Side-chain swaps in a minibinder against a superoxide dismutase

The target was a superoxide dismutase from Candidatus Uhrbacteria, or possibly one domain of it: MFSLPSLPFDSNALKEFLSKETFDYHHGKHHAGYVATLNAMIENTPWAEKTLEKIIEGTRGNTPSIFHPAAQHFNHAFFWNCLSSETQSIPESLQKRLSASFKSENEFTRIFTDTALALFGSGWIWLVQNPDTTLGILSTTNAETPVATSQKPLLTLDLWEHAYYIDYRNDRARFVENFWNHINWNYVTSLLS

The starting design was a 63-residue helical minibinder: MTEKDVEYYARAMSEENQLQFLEAAENGDEEKMEFFLLEFLPPDEELFDAMVEYLREKYRRER

A model of the two together, with the target as the first chain:
Amino acid sequence: MFSLPSLPFDSNALKEFLSKETFDYHHGKHHAGYVATLNAMIENTPWAEKTLEKIIEGTRGNTPSIFHPAAQHFNHAFFWNCLSSETQSIPESLQKRLSASFKSENEFTRIFTDTALALFGSGWIWLVQNPDTTLGILSTTNAETPVATSQKPLLTLDLWEHAYYIDYRNDRARFVENFWNHINWNYVTSLLS
Amino acid sequence: MTEKDVEYYARAMSEENQLQFLEAAENGDEEKMEFFLLEFLPPDEELFDAMVEYLREKYRRER
């Protein structure tokens, strides 16, 4: 059975990016709701004994009532860890990997931003590590996630309206622009292999 | 469930998505209504009903 993880920062610590009110609902209602739904769906099933990753893997494409809350629980928990109340510089080891895969750090930022703004509707934008150790950028629709695929998630941003509409209205570009100053680059770097 | 929650979720949803939500509710599109209950609203039937009523009033006045 799963629990709602605590935010890894005070809910008012990122107010230049996202308001306390947004976190109170996004974490306290939306994420909590996914956890509650997941637990209700897996109770008294073999899934109750599985890890979140195994549930996502086993239900993708066949059991949307379990896959959806399981994937959204993972995506939101991962997203919170990607955020920082302090501006961090990108560690040198990650800078080298980004330059190798995208030509430069600036080109990485441009592609990530362009891909995030091009996503039609709701979903997520991701930085991932491929099996050949190169890095890639992808967007996923709705609850989809790179978890339990050949790609390893390193960074994500929630592009659902519930993530930004209170603070930014229809200005997704400004939401993405402000995101760059609030990424936990140390966490992202720790996930490299 | 409070009037505060209804006002929050109304502010957190674009007009395009508000209209799609209302259309799904009025047409009895259960699959699309379930999507909105999972992704735009927490799983709360009272909130769902309150949101439908709120949006009906909003868009009735605008006609």

The site included a helical stretch of the target bearing Glu21, Tyr25, Lys29, His30, Gly33 and Tyr34, and a neighbouring patch running from Trp160 to Arg169. Nothing here was measured, and all structures and outcomes are predictions. Each variant carried one swap in the binder and was compared with the parent sequence, meaning the best design up to that point.

The first variant had valine in place of Pro43, a loop residue that rested against the target's Gly33. It was predicted to bind less strongly and was set aside. No reliable bound arrangement emerged, perhaps because the loop needed proline's rigidity.

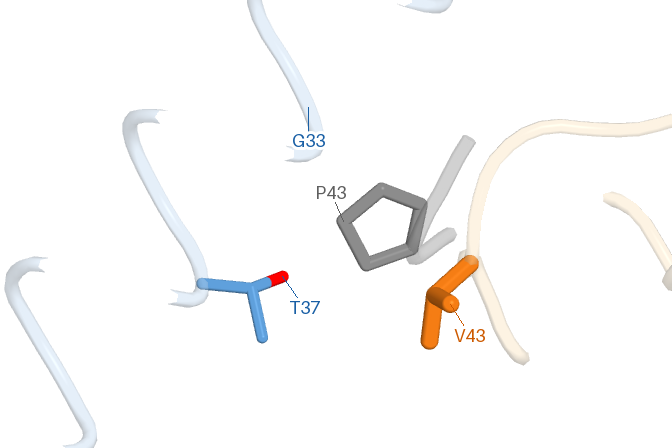
Valine in place of Pro43 near the target's Gly33 and Thr37, with the old side chain gray, the new one orange and target residues blue. Only one of the repeated predictions is pictured each time, with dashes for its possible hydrogen bonds; the discussion ignores those that don't recur across predictions.

Methionine was tried in place of Arg11 in helix 1. The arginine formed a salt bridge with the target's Glu21, lay against Ile166 and made a backbone hydrogen bond with Arg169, despite their like charges. The computed consequence for complex formation was a large loss. The binder could not be placed with confidence, plausibly because neutral methionine cannot form the salt bridge.

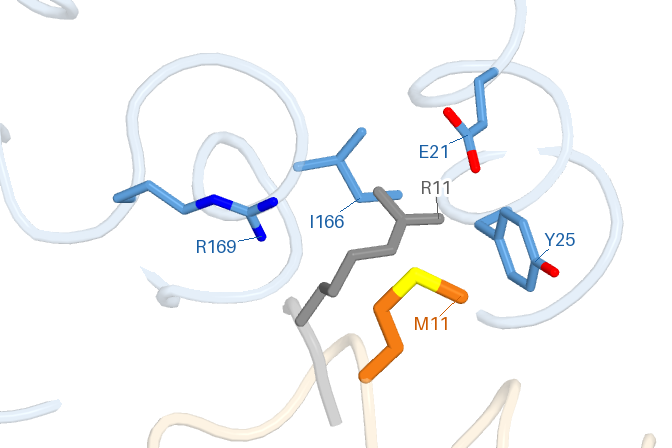
Methionine in place of Arg11, with the target's Glu21, Tyr25, Ile166 and Arg169.

Next came methionine in place of Asp5, a helix 1 residue hydrogen-bonded to the target's Tyr25. The predicted verdict was a badly impaired binder. Its position on the target became uncertain, and methionine's sulfur would be a poor substitute for a carboxylate as a hydrogen-bond acceptor.

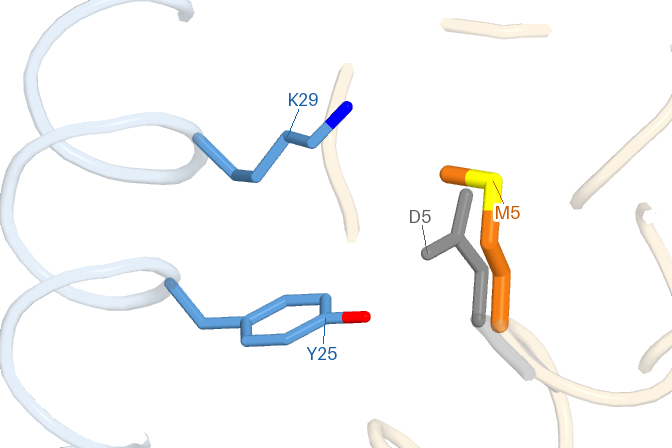
Methionine in place of Asp5, laid onto the parent's pose, with the target's Tyr25 and Lys29.

Tyrosine in place of Arg11 again changed the partner of the target's Glu21, Ile166 and Arg169. For predicted binding, this was very harmful. No dependable complex formed. Neither an aromatic nor a flexible nonpolar side chain had stood in for arginine, which suggested that its positive charge mattered.

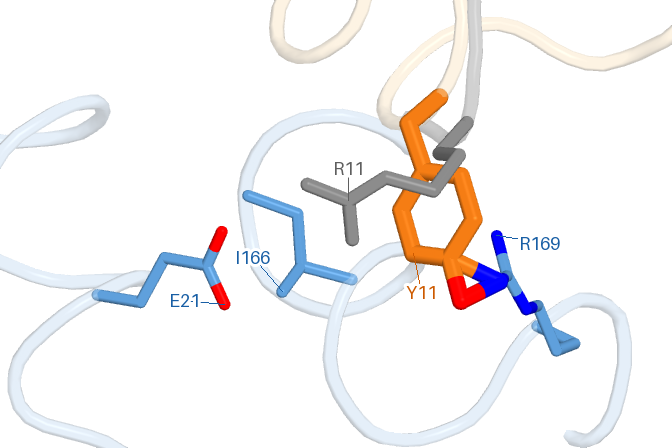
Tyrosine in place of Arg11, with the target's Glu21, Ile166 and Arg169.

Phenylalanine went in place of Glu39 in helix 3. The glutamate hydrogen-bonded to the target's Tyr34 and Gln72, leaned on Trp160 and made a backbone hydrogen bond with His162. The variant was expected to bind more strongly and became the parent sequence. The ring gave up the bonds to Tyr34 and Gln72, kept the other contacts and added packing against the target's His68, Asn142 and Ala143. This partly aromatic surface probably suited a nonpolar ring better than a charge, which is costly to strip of water.

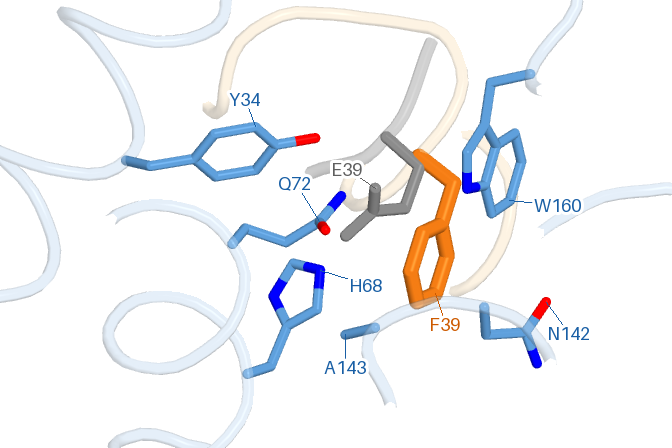
Phenylalanine in place of Glu39, with the target's Tyr34, His68, Gln72, Asn142, Ala143 and Trp160.

Histidine was put in place of Asp5, which in this parent both hydrogen-bonded to the target's Tyr25 and packed against it. Modelled complex formation suffered a large loss, with no well-defined bound position. Histidine can form hydrogen bonds, so this result and the methionine one together pointed to a need for aspartate's small size or negative charge.

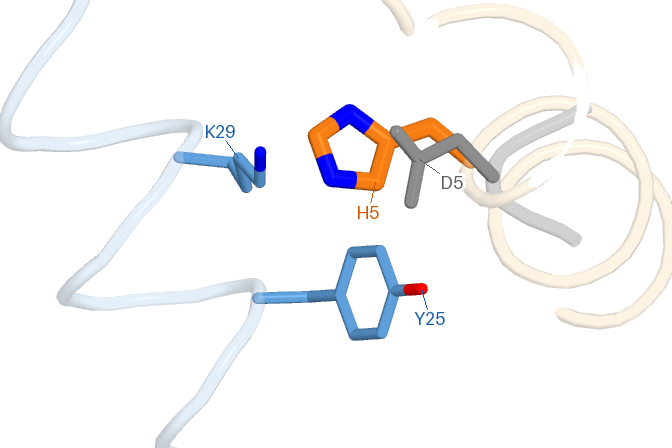
Histidine in place of Asp5, laid onto the parent's pose, with the target's Tyr25 and Lys29.

Another variant had arginine in place of Tyr59, a helix 4 residue without lasting target contact. It was predicted to be a roughly equivalent binder, and the parent sequence was retained. The arginine also stayed clear of the target.

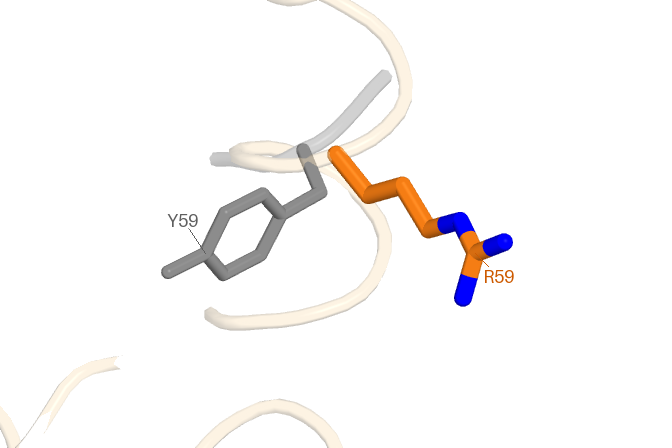
Arginine in place of Tyr59, with no target residue close enough to draw.

Glutamate was tried in place of Met13, a loop residue that only grazed the target's Glu161 and Tyr165. The swap was very harmful to computed binding, and the binder had no convincing placement. A negative charge so near the target's Glu161 may have been repelled.

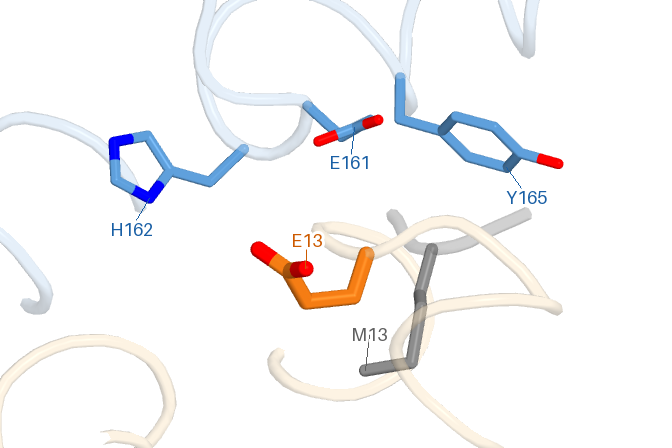
Glutamate in place of Met13, with the target's Glu161, His162 and Tyr165.

Glutamate in place of Phe35 changed a helix 3 residue that lay against the target's Trp160. This variant was predicted to bind less strongly. The glutamate found no stable partner, and the binder's Phe39 lost its contacts with the target's His68, Ala143 and His162. Phe35 thus seemed both to cover the tryptophan and to help seat its neighbour.

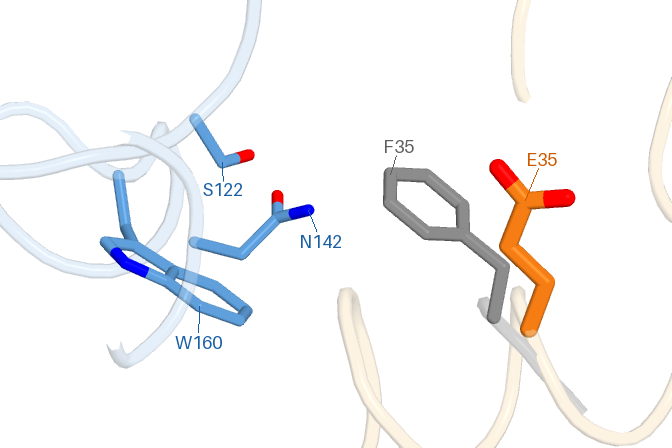
Glutamate in place of Phe35, with the target's Ser122, Asn142 and Trp160.

Aspartate went in place of Asn17, a helix 2 residue hydrogen-bonded to the target's Glu161. The predicted result for the complex was a large loss, and the binding mode was unresolved. Aspartate has almost the same shape as asparagine, so the likely cause was the exchange of a hydrogen-bond donor for a negative charge facing glutamate.

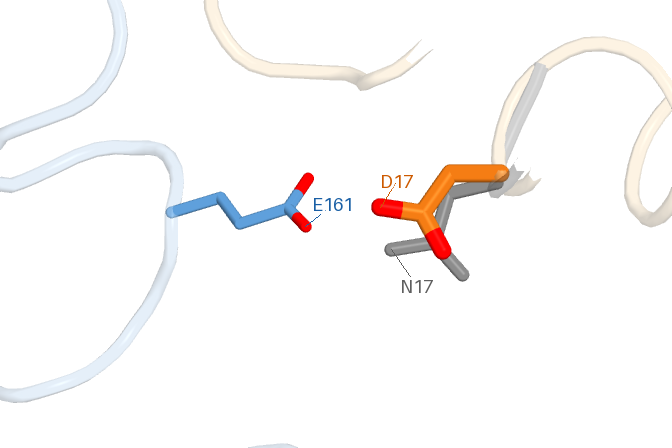
Aspartate in place of Asn17, laid onto the parent's pose, with the target's Glu161.

Histidine in place of Met13 revisited the light contact with the target's Glu161 and Tyr165. The computed verdict was an impaired binder, though less so than with glutamate. Histidine brushed the same residues and His162, while contact with the target's Asn142 passed from the binder's Phe39 to Phe35. These small shifts did not explain the decline.

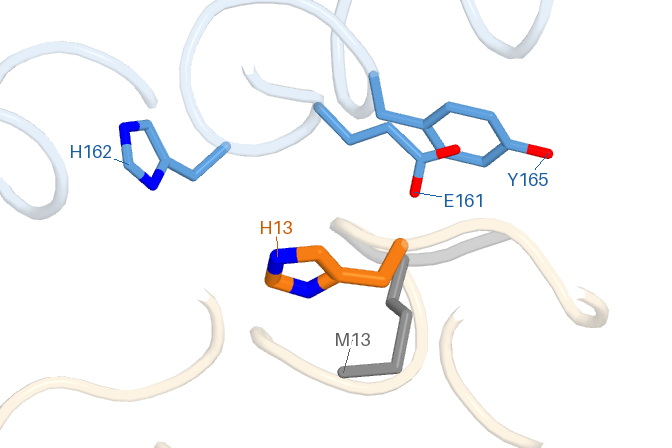
Histidine in place of Met13, with the target's Glu161, His162 and Tyr165.

Histidine was also tried in place of Asn17, the hydrogen-bond partner of the target's Glu161. For modelled binding, it was very harmful, leaving no trustworthy complex. Since histidine can donate a hydrogen bond, the position probably also depended on the size and geometry of asparagine's amide.

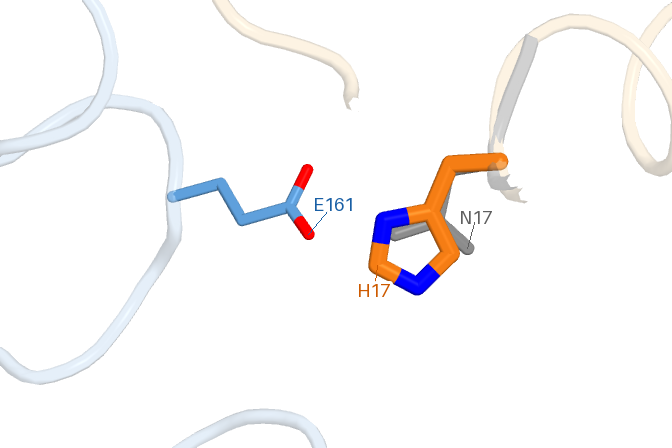
Histidine in place of Asn17, laid onto the parent's pose, with the target's Glu161.

Arginine was put in place of Phe39, which packed against the target's His68, Asn142, Ala143 and Trp160 and made a backbone hydrogen bond with His162. The variant was expected to bind less strongly. Arginine merely skimmed the target's Gly121, Ser122, Trp160 and His162. The binder's Tyr9 gained a hydrogen bond to the target's His30, and its Phe40 reached Glu161, but its Ser14 lost hold of Glu161 and its Phe35 left Trp160. With both charges tried, position 39 appeared to prefer a nonpolar ring.

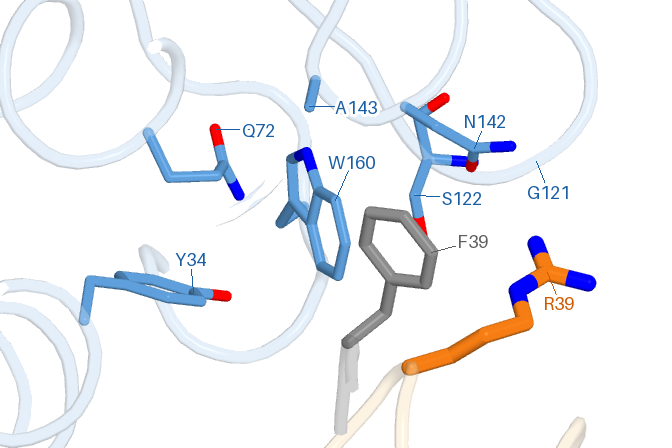
Arginine in place of Phe39, with target residues including Gly121, Ser122, Asn142 and Trp160.

Glutamate in place of Tyr9 changed a helix 1 residue that rested on the target's Tyr25 and His30. The computed consequence for complex formation was a gain, and the variant became the parent sequence, now carrying Glu9 and Phe39. Glutamate no longer packed on Tyr25, but it stayed against His30 and hydrogen-bonded to it. A carboxylate pairs well with a histidine ring, and that bond likely outweighed the lost packing.

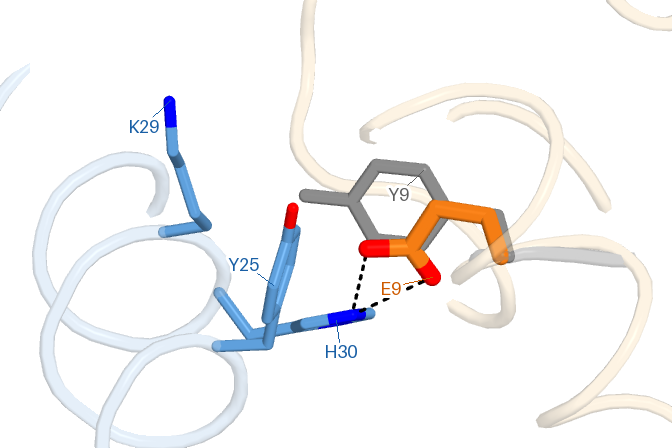
Glutamate in place of Tyr9, with the target's Tyr25, Lys29 and His30.

Arginine in place of Tyr59, still away from the target, was tried on this new parent. The predicted verdict was an improved binder, and the swap was carried forward. Arginine made no steady target contact. The binder's Phe39 gained a backbone hydrogen bond with the target's Tyr34 and left Asn142 and Ala143, while the binder's Phe40 came against Glu161. Any benefit was presumably indirect, and the contacts did not reveal why the same swap had been neutral before.

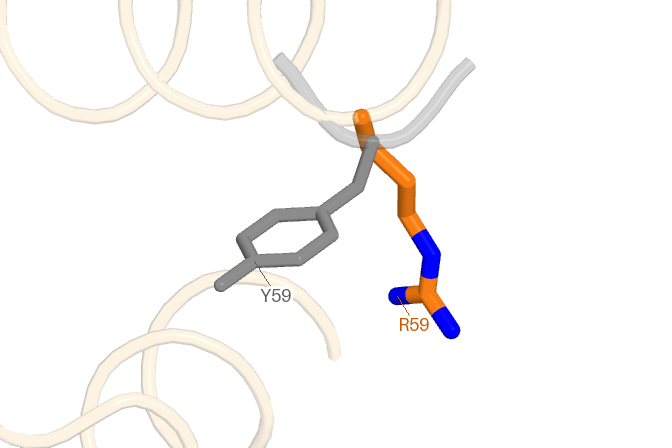
Arginine in place of Tyr59, with no target residue near enough to show.

Proline went in place of Glu45, a helix 4 residue with no persistent target contact. This was harmful to predicted binding. Proline did not engage the target either, but the binder's Phe39 and Phe40 lost their new contacts with the target's Tyr34 and Glu161. Constraining the backbone here may have shifted the nearby end of helix 3.

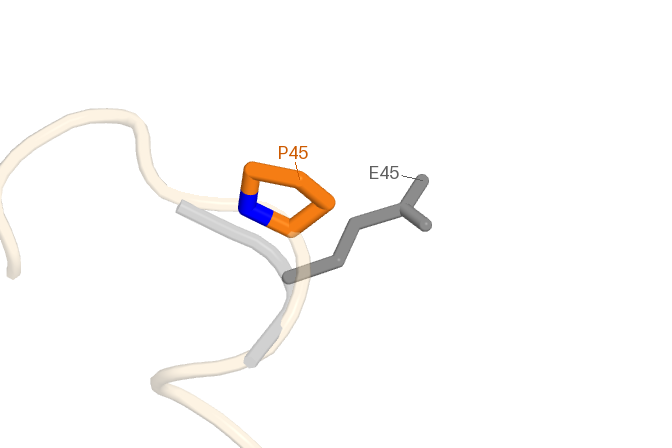
Proline in place of Glu45, with no target residue within drawing range.

Lysine was tried in place of Ser14, a loop residue that hydrogen-bonded to the target's Glu161 through both backbone and side chain and packed against Tyr165. The variant was predicted to bind far less strongly and had no settled position. Although its charge complements glutamate, lysine was probably too long to reproduce serine's close fit.

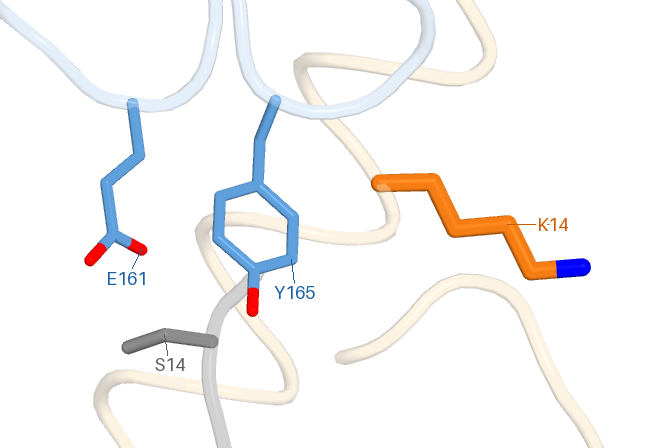
Lysine in place of Ser14, laid onto the parent's pose, with the target's Glu161 and Tyr165.

The best design overall carried Glu9, Phe39 and Arg59: MTEKDVEYEARAMSEENQLQFLEAAENGDEEKMEFFLLFFLPPDEELFDAMVEYLREKRRRER

It was predicted to bind far better than the starting design, with a confidently modelled interface in which the binder's Asp5 also formed a salt bridge with the target's Lys29.

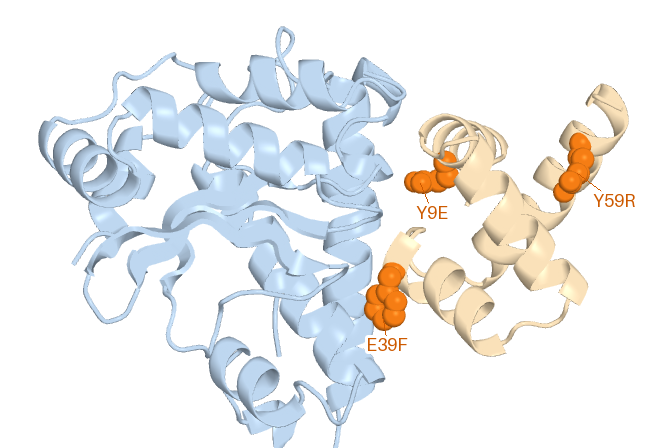
The final complex, with the target pale blue, the binder pale orange and side chains that differ from the start as orange spheres.

Against this target, the predictions favored precisely placed polar groups beside an aromatic patch. On binder helix 1, they favored Asp5 at the target's Tyr25 and Lys29, Glu9 at His30, and Arg11 at Glu21. The binder's Tyr8 and Ala12 packed on the target's Ile166 but were never varied. The target's Glu161 was best served by compact, neutral hydrogen-bond donors at binder positions 14 and 17, and its Trp160 by phenylalanines at 35 and 39, alongside the untested Phe40. Met13 and Pro43 were best left alone, and the benefit of Arg59 depended on the parent sequence. The predictions argued against negative charge at binder positions 13 and 17, longer or bulkier side chains at 5, 14 and 17, loss of the positive charge at 11, charged residues at 35 and 39, and proline at 45.